The target was V-type ATP synthase subunit F from Bacillota.

Target sequence: MYKIGVMGGRETVMGFKALGLDVFPVDSADEARHTLRRITSGESEYAILYLEENLAAELSHEIDRFKDSPTPAIILIPGRDGTLGLGQSALRSAVERAVGSNIL

Starting nanobody, numbered sequentially along the chain: QVQLVESGGGLVQAGGSLRLSCAASGRTSSTNFMGWFRQAPGKEREFVAAILWIAGLTYYADSVKGRFTISRDNAKNTVYLQMNSLKPEDTAVYYCAARRFFYPGDPGRVDDAYWGQGTQVTVSS

All structures here were computer models, and every effect on binding was predicted from their interfaces rather than measured.

The first mutant carried Leu57Ile in the nanobody's CDR2, where leucine rested against the target's Ala98. The change was predicted to be tolerated, with no clear gain, and was not kept. Isoleucine touched the same alanine, suggesting that either hydrophobic side chain could cover this spot on the helix.

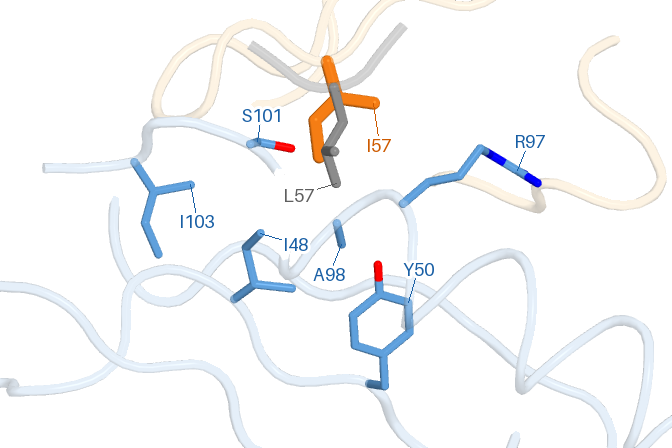
Leu57Ile near target Ile48, Tyr50 and Ala98, with the old side chain in gray, the new one in orange and target residues in blue. Each close-up shows one of several predicted models, with close polar atoms joined by dashes; a bond that most other predictions lack is treated as absent in the text.

Thr28Asn and Phe33Leu were made together in CDR1. Thr28 only grazed the target loop from Lys67 to Pro70, whereas Phe33 lay across the target strand at Ala73, Ile74 and Ile75. The pair was computed to be strongly unfavorable and was dropped. No reliable binding pose emerged. Leucine may have covered the strand less well than a broad aromatic ring, but the two effects could not be separated.

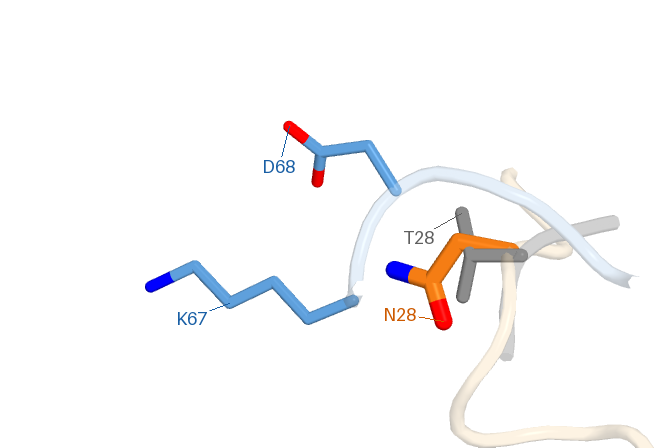
Thr28Asn, laid onto the earlier design's pose, beside target Lys67 and Asp68.

Thr28Ile altered only that threonine at the fringe of the target loop. This mutant was a poorer predicted binder than the start and could not be placed with confidence. Threonine's faint contacts did not explain the loss, although its hydroxyl may have suited an exposed site or helped shape CDR1.

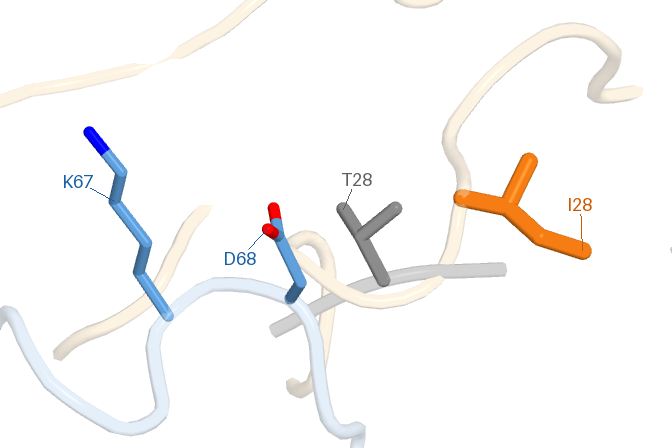
Thr28Ile, superimposed on the earlier design's pose, with target Lys67 and Asp68.

The next mutant combined Trp53Leu in CDR2 with Arg99Ala in CDR3. Neither original residue touched the target consistently. The combination was predicted to be severely damaging, and its pose was uncertain. Direct contacts offered no explanation; one or both residues may have braced the nanobody's binding loops.

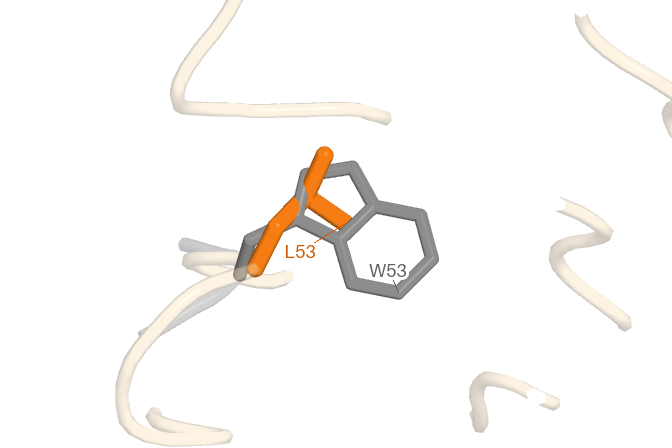
Trp53Leu, with no target residue near enough to be drawn.

Phe33Tyr and Tyr103Val changed two aromatic residues on the same target strand: Phe33 covered Ala73 to Ile75, and Tyr103 in CDR3 leaned on Leu76. The result was a far poorer predicted binder, with no dependable model of the complex. The added hydroxyl might have been awkward to bury, or valine too short to replace the ring.

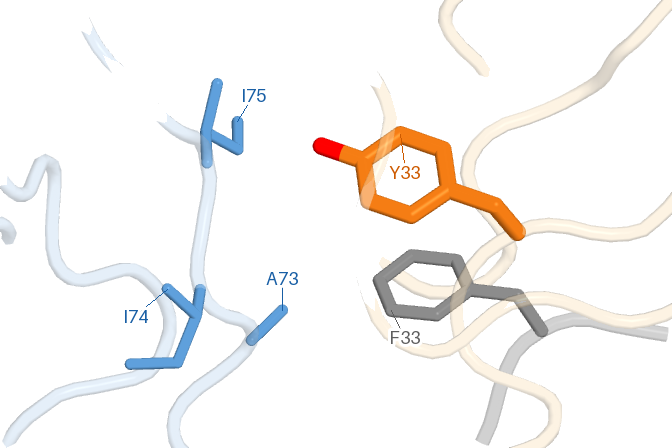
Phe33Tyr beside target Ala73, Ile74 and Ile75.

Asn32Leu in CDR1 came with Ile54Thr in CDR2. Asn32 hydrogen-bonded to the backbone of the target's Pro70 and touched both that proline and Ala73, while Ile54 met the target's Ala47. Together the changes were computed to be highly unfavorable, and the new contacts could not be established. Leucine's side chain could not supply the hydrogen bond and threonine offered less hydrophobic surface, so either may have contributed.

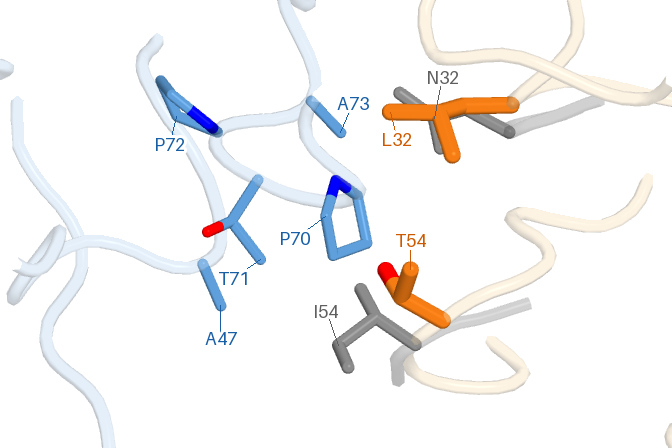
Asn32Leu and Ile54Thr with target Ala47 and Pro70 to Ala73.

Phe33Trp and Ala55Val enlarged both the ring over the target's Ala73 to Ile75 and a CDR2 alanine that touched the target's Ile103. The pair was predicted to be damaging. No trustworthy pose was found, and crowding at either site remained only a possible cause.

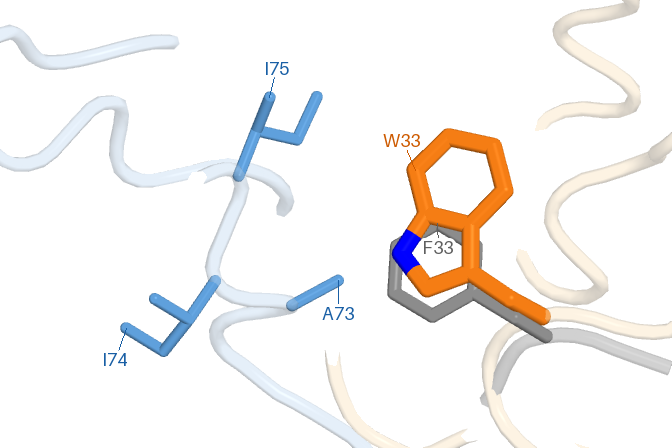
Phe33Trp alongside target Ala73, Ile74 and Ile75.

Asn32Val, on its own, replaced the asparagine that bonded to the backbone of the target's Pro70. It gave a poorer predicted binder, leaving the starting nanobody as the best design so far. Its placement was unresolved, but valine, like leucine before it, had no polar group, which suggested that the side-chain hydrogen bond mattered.

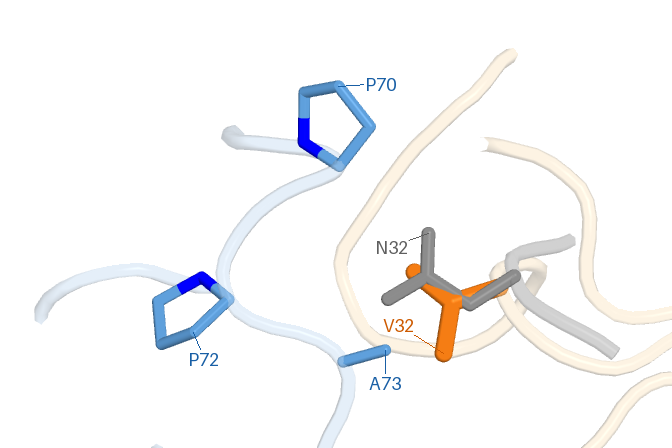
Asn32Val near target Pro70, Pro72 and Ala73.

Leu57Ile was then paired with Pro104Leu in CDR3. Leu57 touched the target's Ala98, and Pro104 sat against the target's Ile75. The pair was computed to be favorable, and this mutant became the best design so far. Ile57 now met the target's Asn102, while Leu104 reached the target's Ile77 and Ala94 and made a backbone-to-backbone hydrogen bond with its Leu76. Elsewhere, Tyr103 gained contact with target Glu53, Ile54 left target Ala47, and Ser29 lost its backbone-to-backbone bond with target Lys67.

Since Leu57Ile alone had been neutral, Pro104Leu probably supplied the gain. Replacing proline provided a backbone NH able to pair with a strand, along with a longer hydrophobic side chain to fit between strand and helix.

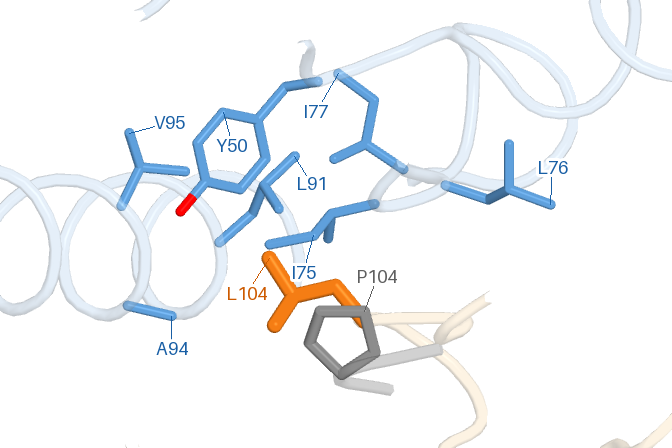
Pro104Leu among target Ile75, Leu76, Ile77 and Ala94.

On this new background, Arg100Val and Leu104Arg shifted a positive charge along CDR3. Arg100 had lain against the target's Lys67, and Leu104 against its Ile77 and Ala94. The mutant was a much poorer predicted binder and was discarded. No convincing pose was obtained. A charge in the hydrophobic patch could have been costly, as could the loss of Arg100.

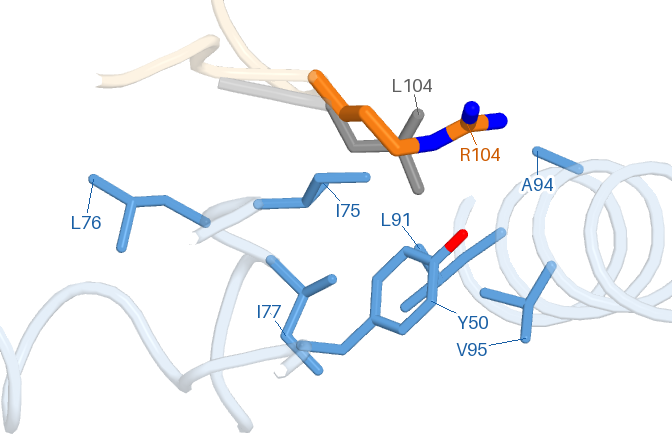
Leu104Arg, laid onto the earlier design's pose, near target Ile77, Leu91 and Ala94.

Leu52Tyr replaced a CDR2 leucine that contacted the target's Ile48 and Ala73. The change was computed to be unfavorable and was not kept. Yet tyrosine retained both contacts, touched the target's Ala47 and hydrogen-bonded to its backbone, while the nanobody's Arg109 gained a salt bridge to target Glu53. These additions did not explain the outcome; perhaps accommodating the bulky ring compromised the surrounding fit.

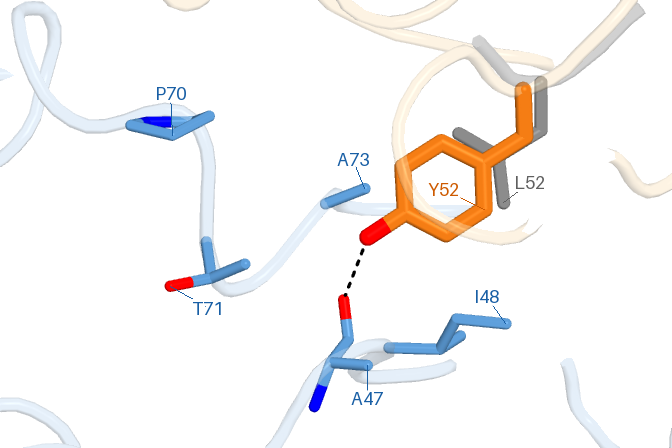
Leu52Tyr with target Ala47, Ile48 and Ala73.

Phe101His altered a CDR3 ring nestled among the target's Ile63, Ile74 and Leu76. It was predicted to be tolerated without benefit, so phenylalanine stayed. Histidine kept only the Ile74 contact, suggesting that a smaller, more polar ring was sufficient here.

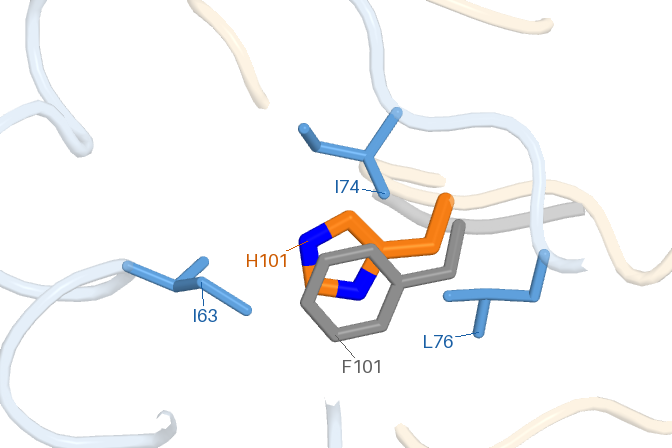
Phe101His among target Ile63, Ile74 and Leu76.

Phe102Glu changed the neighboring CDR3 residue, whose backbone hydrogen-bonded to that of the target's Leu76. This was predicted to be very damaging, and the complex could not be modeled reliably. Glutamate could in principle have made the same backbone bond, so the likelier problem was exchanging an aromatic ring for a charge beside a hydrophobic strand.

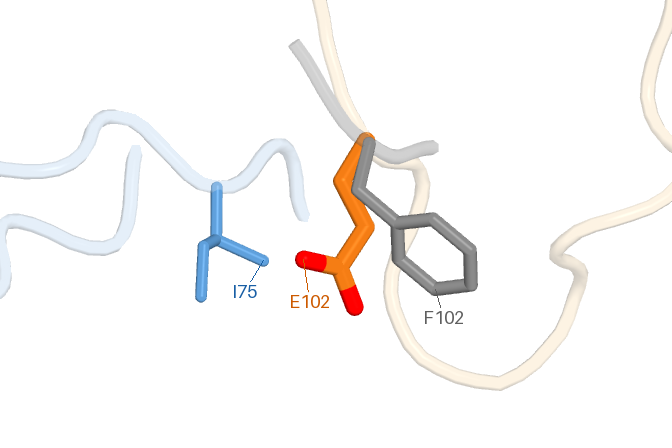
Phe102Glu next to target Ile75.

Phe101Tyr was combined with Gly105Glu, also in CDR3. Phe101 touched the target's Ile63, Ile74 and Leu76, while Gly105 merely brushed its Leu76 and Pro78. The pair was computed to be about neutral and was not adopted. Tyrosine preserved the ring's contacts, glutamate rested on target Pro78, and Leu104 picked up target Ile75. Position 101 again seemed to accept a different ring.

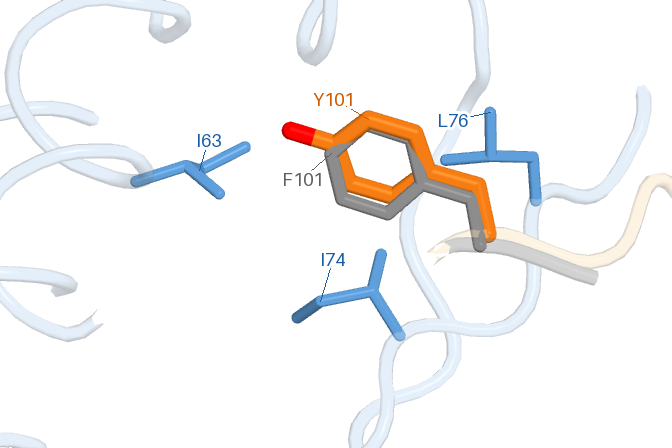
Phe101Tyr with target Ile63, Ile74 and Leu76.

Leu52Val shortened the CDR2 side chain that touched the target's Ile48 and Ala73. The change was predicted to be advantageous and joined the best design so far. Valine kept only the Ile48 contact, and Phe101 lost touch with target Leu76, but the nanobody's Tyr59 now hydrogen-bonded to target Tyr50 and lay against target Ala98. A smaller residue may have let CDR2 settle more comfortably, consistent with the opposite result for tyrosine at position 52.

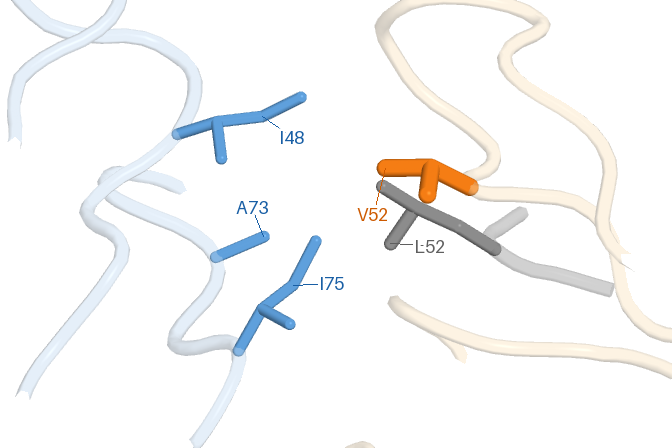
Leu52Val near target Ile48, Ala73 and Ile75.

Ser29Phe in CDR1 was made together with Leu104Ile. Ser29 hydrogen-bonded to the backbone of the target's Lys67, and Leu104 engaged the target's Leu76, Ile77 and Ala94. This mutant was a poorer predicted binder, and neither change was retained. Phe29 lay along target Asp68 to Pro70 without serine's bond, while Ile104 kept leucine's contacts and added target Tyr50 and Ile75. The nanobody's Ser30, Ile54 and Phe101 also gained contacts. The lost hydrogen bond or isoleucine's branching near the backbone might have outweighed these additions, but the cause was unclear.

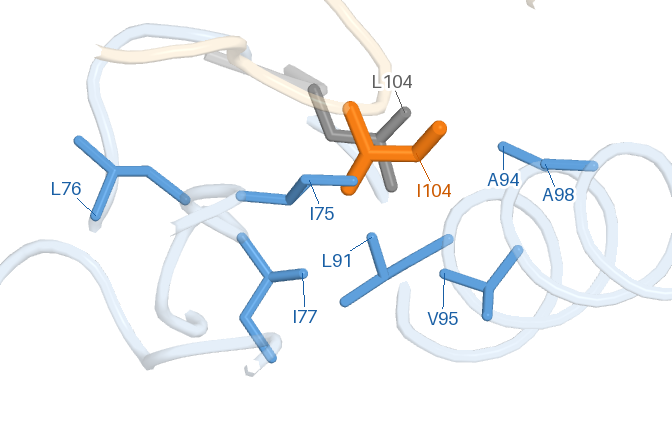
Leu104Ile among target Ile75, Leu76, Ile77 and Ala94.

Ile57Leu restored the original residue where isoleucine touched the target's Ala98 and Asn102. It gave a comparable predicted binder, so isoleucine remained. Leucine contacted target Ile48 and Ala98, Tyr59 lost its contact with that alanine, and the nanobody's framework Lys65 no longer sat near the like-charged target Arg97. These shifts may have offset one another, leaving the two isomers interchangeable once more.

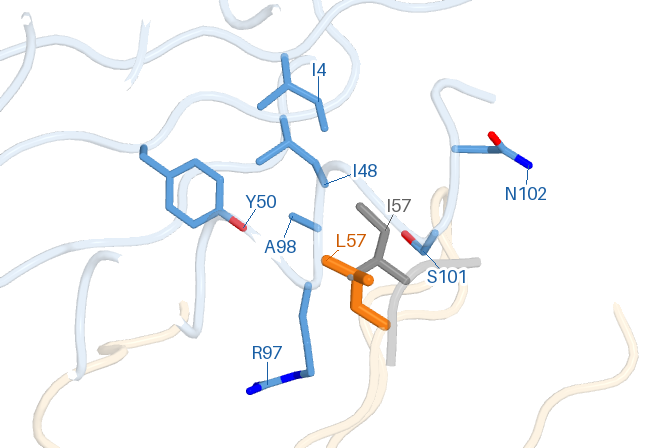
Ile57Leu with target Ile48, Arg97, Ala98 and Asn102.

Gly56Tyr added a ring at a CDR2 position with no lasting target contact. It was predicted to be tolerated but brought no advantage and was left out. Tyrosine found no steady partner either, probably because it faced solvent, and Tyr59 lost its hydrogen bond to target Tyr50, suggesting that this bond was dispensable.

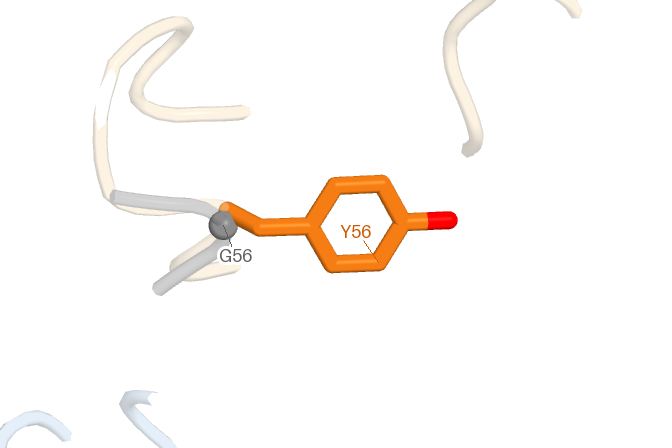
Gly56Tyr, with no target residue close enough to be shown.

The best design overall carried Leu52Val, Leu57Ile and Pro104Leu. It was a far better predicted binder than the start, with an interface modeled at moderate confidence.

Final sequence: QVQLVESGGGLVQAGGSLRLSCAASGRTSSTNFMGWFRQAPGKEREFVAAIVWIAGITYYADSVKGRFTISRDNAKNTVYLQMNSLKPEDTAVYYCAARRFFYLGDPGRVDDAYWGQGTQVTVSS

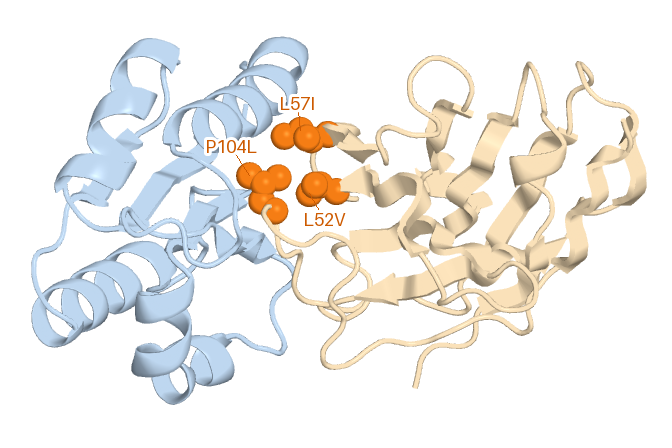
The whole final complex, with the target in pale blue, the nanobody in pale orange and side chains that differ from the start as orange spheres.

Taken together, the predictions favored a binder that paired its CDR3 backbone with the target strand from Ala73 to Ile77 and covered that strand with hydrophobic side chains. Phe102 and Leu104 made the backbone bonds, supported by packing from Phe33, Phe101 and Tyr103. The preferred choices were leucine over proline at 104, phenylalanine over glutamate at 102, and a compact valine at 52 against target Ile48. At the polar edge, Asn32 was favored over valine, while Ser29 bonded to the target backbone and Arg100 formed a salt bridge with target Asp64. Position 57 accepted leucine or isoleucine, and position 101 accepted each ring tried.

The predictions argued against bulk at 52, a negative charge at 102 and the hydrophobic replacements tried at 28 and 32. They also urged caution in putting a charge at 104 or replacing Ser29, Phe33, Trp53, Arg99, Arg100 or Tyr103, although those changes were only tested in pairs. Additional contacts did not by themselves make a better predicted binder; backbone pairing and side chains of the appropriate size appeared to matter more.